The target is OSH07_00420, a UPF0102 family protein from Alphaproteobacteria.

Target sequence: MTKTATTRATTTMARPDRRASERRGRFAETVAALYLNLKGYRIVARRFRSPLGEIDLVMRRGDMLVFVEVKARRTRDAAILAITPAARDRLIRAAKSFIGRHPETAGLALRFDIVAILPRRLPHHIVDAFARDR

The binder is a 120-residue nanobody, which starts as: QLQLVESGGGLVQAGGSLRLSCTASGFTYIMGWFRQGPGKEREFVASISRSGGSTYYADSVKGRFTISRDNAKNTLYLQMNSLKSEDTAVYYCAAGKYFWVGSGDLVDYWGKGTRVTVSS

A model of the two together, with the target as the first chain:
Amino acid sequence: MTKTATTRATTTMARPDRRASERRGRFAETVAALYLNLKGYRIVARRFRSPLGEIDLVMRRGDMLVFVEVKARRTRDAAILAITPAARDRLIRAAKSFIGRHPETAGLALRFDIVAILPRRLPHHIVDAFARDR
Amino acid sequence: QLQLVESGGGLVQAGGSLRLSCTASGFTYIMGWFRQGPGKEREFVASISRSGGSTYYADSVKGRFTISRDNAKNTLYLQMNSLKSEDTAVYYCAAGKYFWVGSGDLVDYWGKGTRVTVSS
């Protein structure tokens, strides 16, 4: 009977709660999805996973299919700095996996967006985050 | 194999207008225009969905160029107004099952190009 007290007391108080971090991530994705829904985007998929990468949200508006990365950051600048060439390449590969498994998406234009969830502020929607791909 | 044939290029004075056409030999999903200026890499100009309900423009041409299509004729258009010397390029028709907005990634078919020269 004493083992229950030992396990709960020691592990819970010593470290950041991974479940709290994960709940913040899921909350941010929910807020982003709602924000985009109010802007006329419809949810197509959430948390798409493939061997080539993951996509937080797949949204659609008209003939546009939008792959969304959600960033929970303290500032707008921190969210922009998280946009890296490696992150772009992973998202492109994951998006190719998505459209390959969803032939009904044929004929849609593809776009990558970032939604930054900022404390005590409206979400910041970065449309076409990979603009001017050279 | 789908073929894309551009026409309507030529010499025009700055401030003038020109309309490009591209005829596809068969069914197309998304179509668009790209251009390559002297000593530059090919760049995106505009794209349009099959329905015509979704269009996208490069910032450099927004407000001056209008993309449209006529699916009954399998023809894509680019109306170019208020032309500038930096619009001088070979313009390429493109078609694909998918386009990334603002990118040539996933283009399936390219035309041969039509030359546009804008004189000062």

The site on the target takes in a helix bearing Arg88, Ile92, Ala95, Lys96 and Ile99, a connecting stretch from His102 to Leu108, and a strand from Ala109 to Phe112, with Asp63, Met64 and Asp128 nearby. Every structure and effect on binding here comes from computation rather than experiment. Each trial mutates the parent sequence, meaning the best binder so far.

The first trial puts asparagine in place of Ile30, tryptophan in place of Tyr56 and tyrosine in place of Leu106, and predicted binding ends up far worse. In the parent, Ile30 lies against target Gly107 to Ala109, Tyr56 grazes target Asp128, and Leu106 meets target Lys96. The variant cannot be placed reliably, so no single mutation can be blamed.

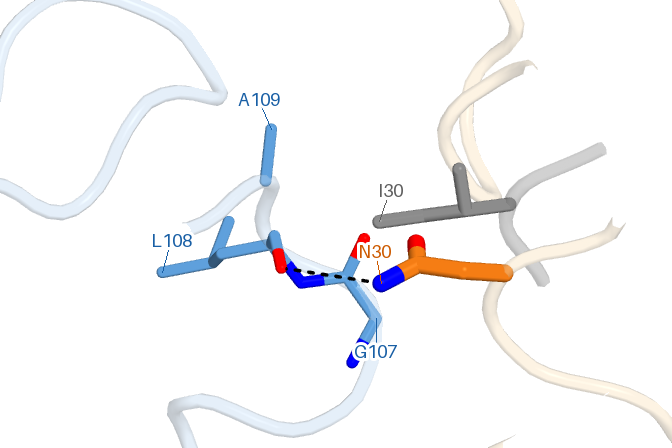
Asparagine in place of Ile30 near target Gly107 to Ala109, with the old side chain gray, the new one orange and target residues blue. Throughout, dashed lines are the polar contacts of just the one model drawn; a bond that most other predictions lack is treated as absent in the text.

In the presence of arginine in place of Lys97 and asparagine in place of Tyr98, modelled binding is enhanced. Arginine keeps lysine's contacts with target Ala106 and Gly107 and adds a hydrogen bond to the backbone of target Ile99. Asparagine, like tyrosine, touches target Ile99 and Leu110, but trades hydrogen bonds to the target's Thr105 side chain and Ala106 backbone for bonds to its Thr105 and Leu108 backbone. Both are good donors, which probably suits the available carbonyls here. The pair is carried forward.

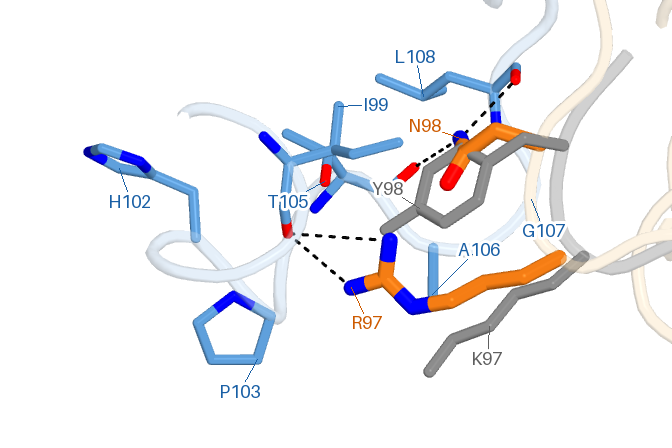
Arginine in place of Lys97 and asparagine in place of Tyr98, beside target Ile99 and Thr105 to Leu108.

Carrying phenylalanine in place of Asn98 and lysine in place of Ser103, the binder is predicted to fall far short of the parent sequence. No dependable complex emerges. Phenylalanine cannot make asparagine's side-chain hydrogen bonds, and lysine brings positive charge to where serine brushes target Arg88; either could hurt.

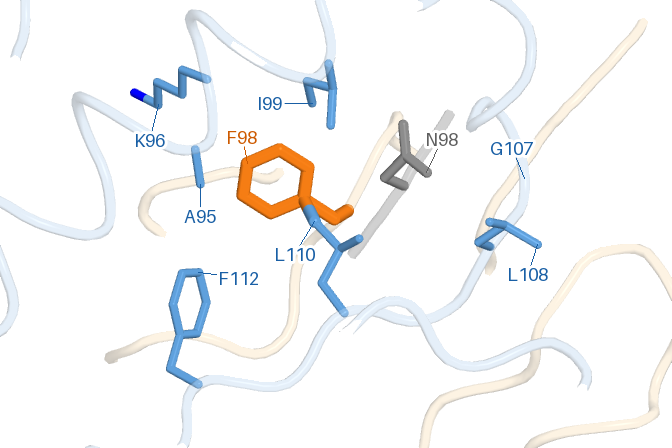
Phenylalanine in place of Asn98, near target Ile99, Leu108 and Leu110.

Predicted affinity for glycine in place of Asp105 is essentially unaltered, and the parent stays. Aspartate's salt bridge to target Arg88 disappears, and glycine makes no lasting contact, suggesting that this charge pair contributes little overall.

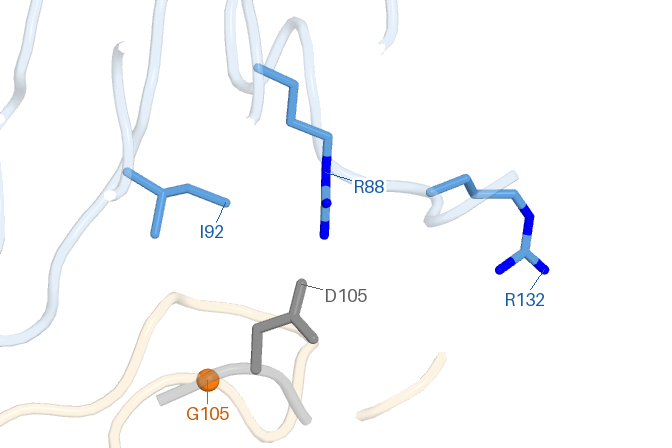
Glycine in place of Asp105, near target Arg88 and Ile92.

With leucine in place of Trp100, the binder is expected to hold the target more firmly. Tryptophan spreads across target Arg88, Ile92, Phe112, Phe130 and Ala131 and hydrogen-bonds to Asp128. Leucine settles on just the target's nonpolar Ile92, Leu110 and Phe112, while binder Val101 gains contact with target Met64 and Arg111. A compact hydrophobic side chain may let this segment seat better against the strand. Leucine is kept.

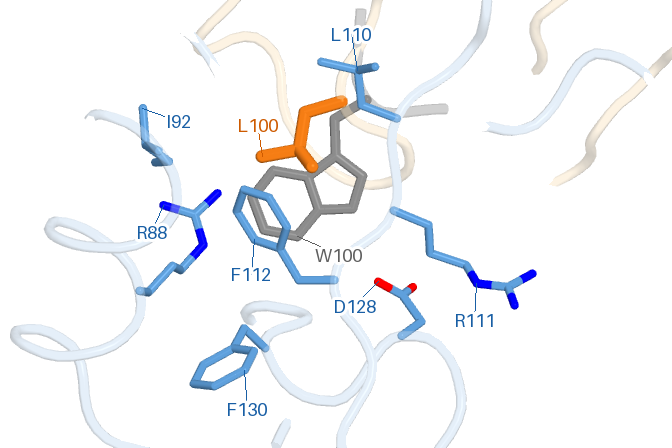
Leucine in place of Trp100, among target Ile92, Leu110 and Phe112.

With phenylalanine in place of Ile30 and valine in place of Asn98, the computed hold loosens. Phenylalanine extends isoleucine's contact from target Ala109 to Gly107 and Leu108. Valine still touches target Ile99 and Leu110 but lacks asparagine's bonds to the backbone, a loss that may outweigh the added packing.

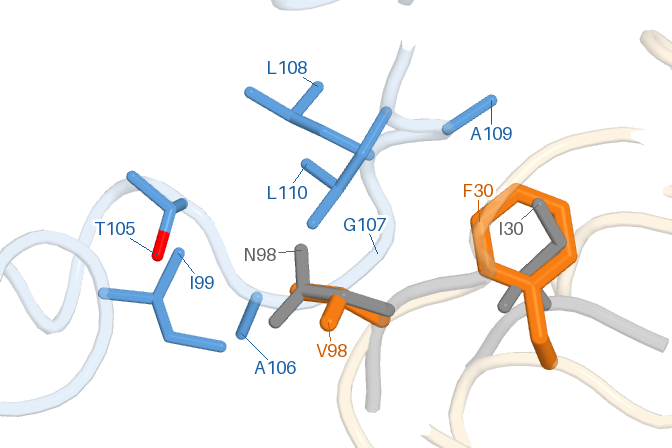
Phenylalanine in place of Ile30 and valine in place of Asn98, along target Thr105 to Leu110.

As for tyrosine in place of Asn98, predicted binding ends up far worse, with no trustworthy placement. This lone change shows how strongly the parent prefers asparagine, plausibly for its bonds to target Thr105 and Leu108. Tyrosine does fit in the starting design, so its cost probably depends on the altered neighbors.

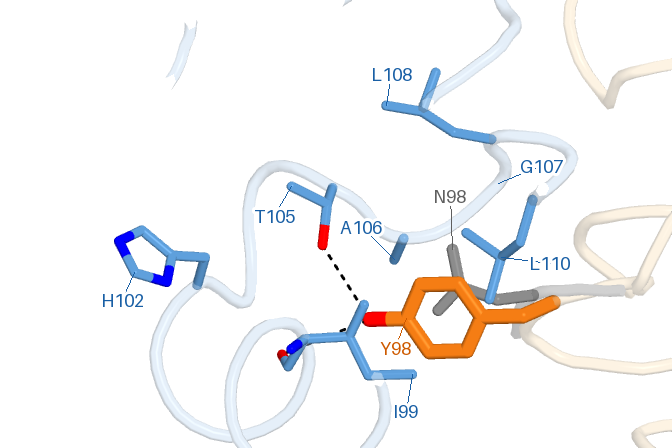
Tyrosine in place of Asn98, near target Ile99, Thr105 and Leu108.

In the presence of glutamine in place of Ser54, glycine in place of Arg97 and serine in place of Leu100, modelled binding is greatly diminished. The parent's Arg97 by now hydrogen-bonds to target Thr105 and to the backbone of Ile99, His102 and Pro103; glycine retains only the main-chain bond to target Gly107. Glutamine loses the hydrogen bond to target Asp63, and Ser100 no longer reaches target Ile92. Any of these losses could contribute.

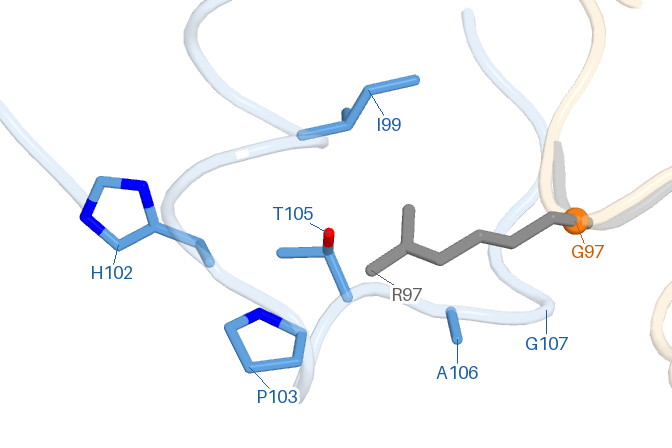
Glycine in place of Arg97, near target Ile99, His102, Pro103 and Thr105.

Carrying glutamate in place of Ile30 and leucine in place of Ser49, the binder is predicted to underperform the parent badly. Its position is uncertain, but leucine cannot reproduce serine's hydrogen bond to target Asp63, and glutamate puts a charge where isoleucine rests on target Ala109.

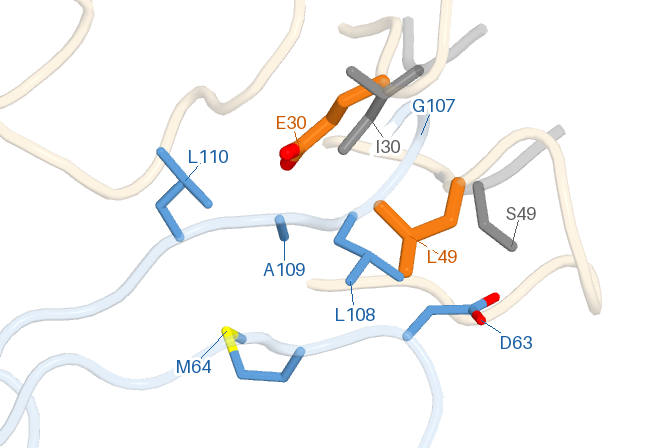
Glutamate in place of Ile30 and leucine in place of Ser49, laid onto the parent's pose near target Asp63 and Ala109.

Predicted affinity for valine in place of Arg97 is compromised. Contact with target Ala106 and the main-chain bond to Gly107 survive, but arginine's side-chain hydrogen bonds all vanish, which points to them as the useful part.

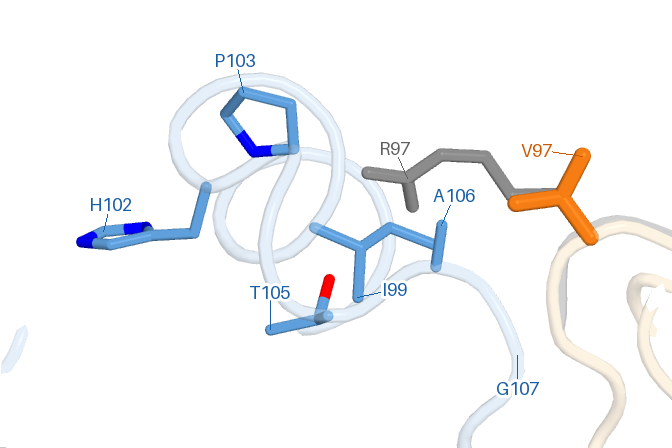
Valine in place of Arg97, near target His102, Pro103 and Ala106.

With methionine in place of Ser54, the binder is expected to hold about as firmly, and the parent stays. The hydrogen bond to target Asp63 gives way to added contact with target Met64, apparently an even exchange.

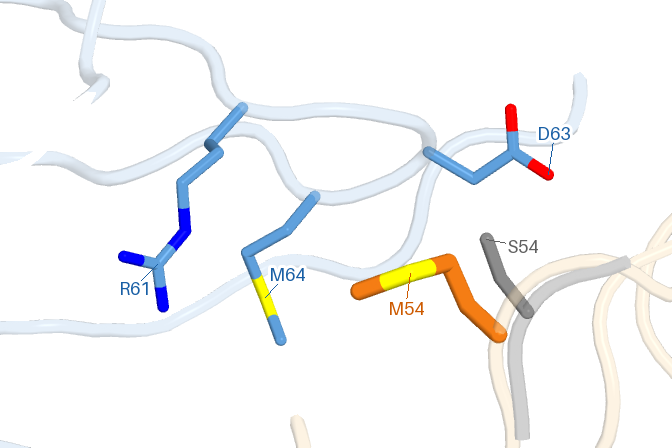
Methionine in place of Ser54, near target Arg61, Asp63 and Met64.

With phenylalanine in place of Tyr29 and leucine in place of both Arg97 and Val101, the computed hold loosens sharply, leaving no reliable complex. Losing arginine's bonds is a likely factor. The parent's Tyr29 also rests on target Ala106 and Gly107, and its Val101 on target Met64 and Arg111, but these effects cannot be separated.

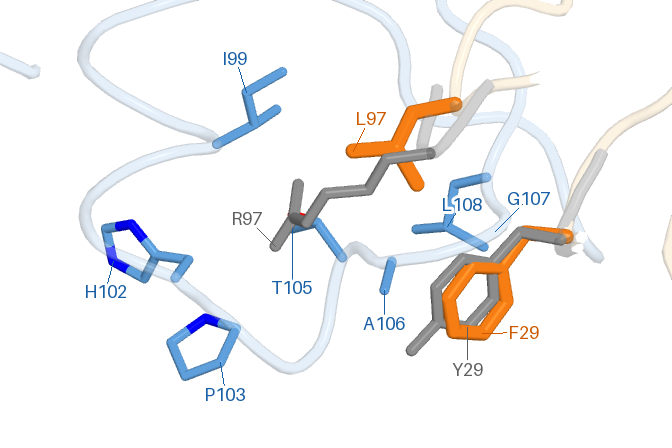
Leucine in place of Arg97 and phenylalanine in place of Tyr29, laid onto the parent's pose near target Thr105 to Leu108.

As for tryptophan in place of Phe99, predicted binding ends up about the same, and the mutation is not kept. Either residue engages only through a main-chain hydrogen bond to target Leu110, so the larger ring seems to have nothing to add.

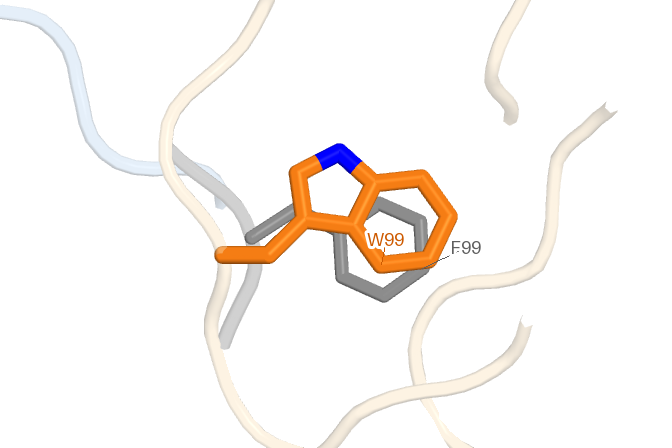
Tryptophan in place of Phe99, with no target residue close enough to draw.

In the presence of isoleucine in place of Tyr56, tyrosine in place of Arg97 and leucine in place of Phe99, modelled binding is diminished. Isoleucine keeps target Met64 but loses Ala109, and leucine preserves the main-chain bond to target Leu110. Tyrosine makes none of arginine's side-chain hydrogen bonds, a plausible source of the decline.

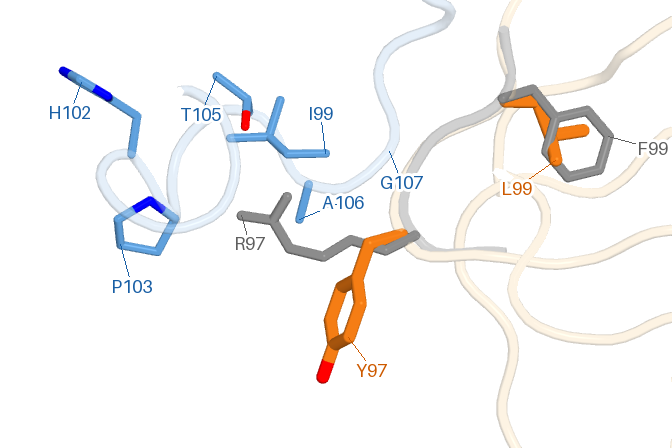
Tyrosine in place of Arg97 and leucine in place of Phe99, with target Ile99, His102 and Pro103.

Carrying glutamate in place of Arg97, the binder is predicted to underperform the parent. Like valine, glutamate keeps only the contacts with target Ala106 and Gly107. Polarity alone seems insufficient: backbone carbonyls need a hydrogen-bond donor, and a carboxylate offers none.

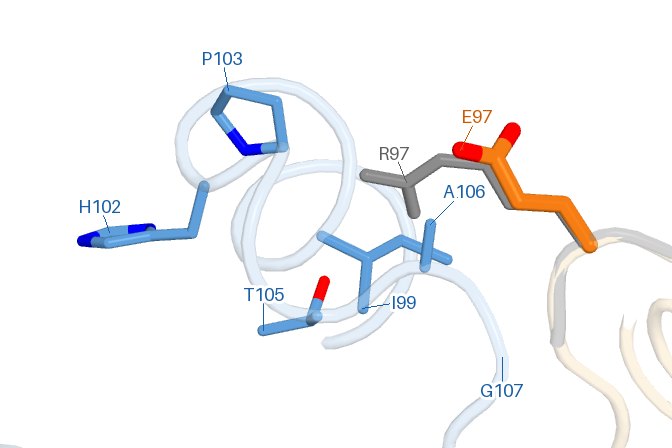
Glutamate in place of Arg97, near target Ile99, His102 and Pro103.

Predicted affinity for lysine in place of Tyr29 together with tyrosine in place of Arg97 is severely compromised. Arginine's network is lost again, and lysine touches target Ala106 without covering Gly107 as the ring does. The steeper fall hints that Tyr29 matters too, though it is not tested alone.

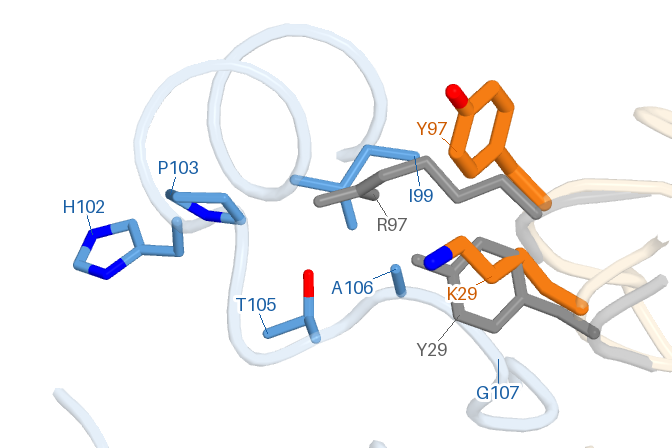
Lysine in place of Tyr29 and tyrosine in place of Arg97, near target Ala106 and Gly107.

With asparagine in place of Ile30, leucine in place of Phe99 and phenylalanine in place of Leu106, the binder is expected to hold more firmly. Where Leu106 meets only target Lys96, phenylalanine also reaches Ile92, Ala95, Ile99, Leu110 and Phe112, spanning the target's nonpolar surface between helix and strand. Asparagine leaves target Ala109 to touch Gly107 and hydrogen-bond to the Leu108 backbone, while binder Leu99 keeps the bond to target Leu110. The new ring is an attractive explanation, but it is not isolated, and all three mutations go forward. Asn30 and Leu99 each appear in earlier losing combinations, so a failed group need not condemn its members.

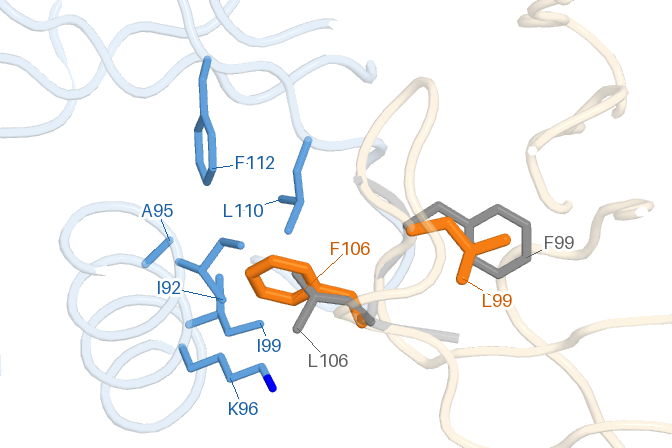
Phenylalanine in place of Leu106 and leucine in place of Phe99, with target Ile92, Ala95, Lys96, Ile99, Leu110 and Phe112.

With proline in place of Leu100, the computed hold loosens drastically. Leucine lies along target Leu110, Arg111 and Phe112, whereas proline only skims Leu110, and binder Ser49 loses its bond to target Asp63. Proline may also distort a segment whose flanking residues pair with the target strand.

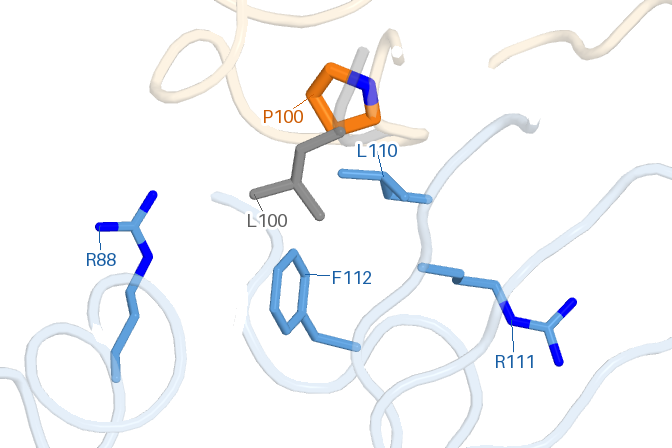
Proline in place of Leu100, near target Leu110 to Phe112.

The best design is therefore that of the seventeenth trial, carrying Asn30, Arg97, Asn98, Leu99, Leu100 and Phe106. It is predicted to bind far better than the start, with a confidently modelled interface.

Final sequence: QLQLVESGGGLVQAGGSLRLSCTASGFTYNMGWFRQGPGKEREFVASISRSGGSTYYADSVKGRFTISRDNAKNTLYLQMNSLKSEDTAVYYCAAGRNLLVGSGDFVDYWGKGTRVTVSS

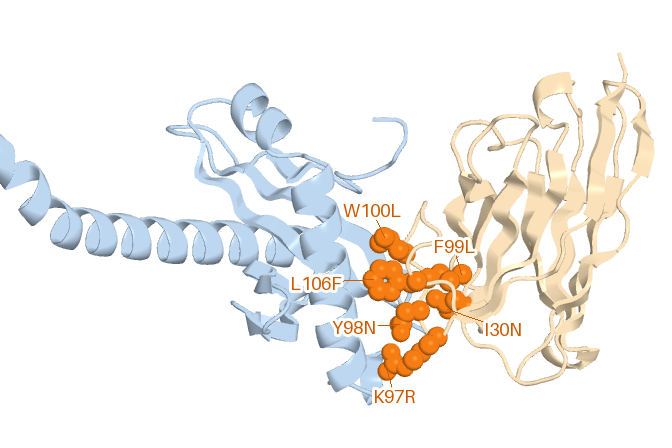
The whole final complex, target pale blue and binder pale orange, with side chains that differ from the start as orange spheres.

The predictions favor a binder that offers hydrogen-bond donors to the target backbone from Ile99 to Leu108, through arginine at binder position 97 and asparagine at 98. Binder residues 99 and 101 pair by their main chains with target Leu110, and 99 accepts several hydrophobic side chains. The target's nonpolar patch favors a compact leucine at binder position 100 and, less certainly, phenylalanine at 106. Around the binder's rim, Tyr29, Asn30 and Ser49 seem worth keeping, on evidence from combined mutations only, while the polar contacts of Ser54 and Asp105 look dispensable. The changes to avoid are losing arginine at 97, putting an aromatic or nonpolar residue at 98 beside that arginine, and placing proline at 100.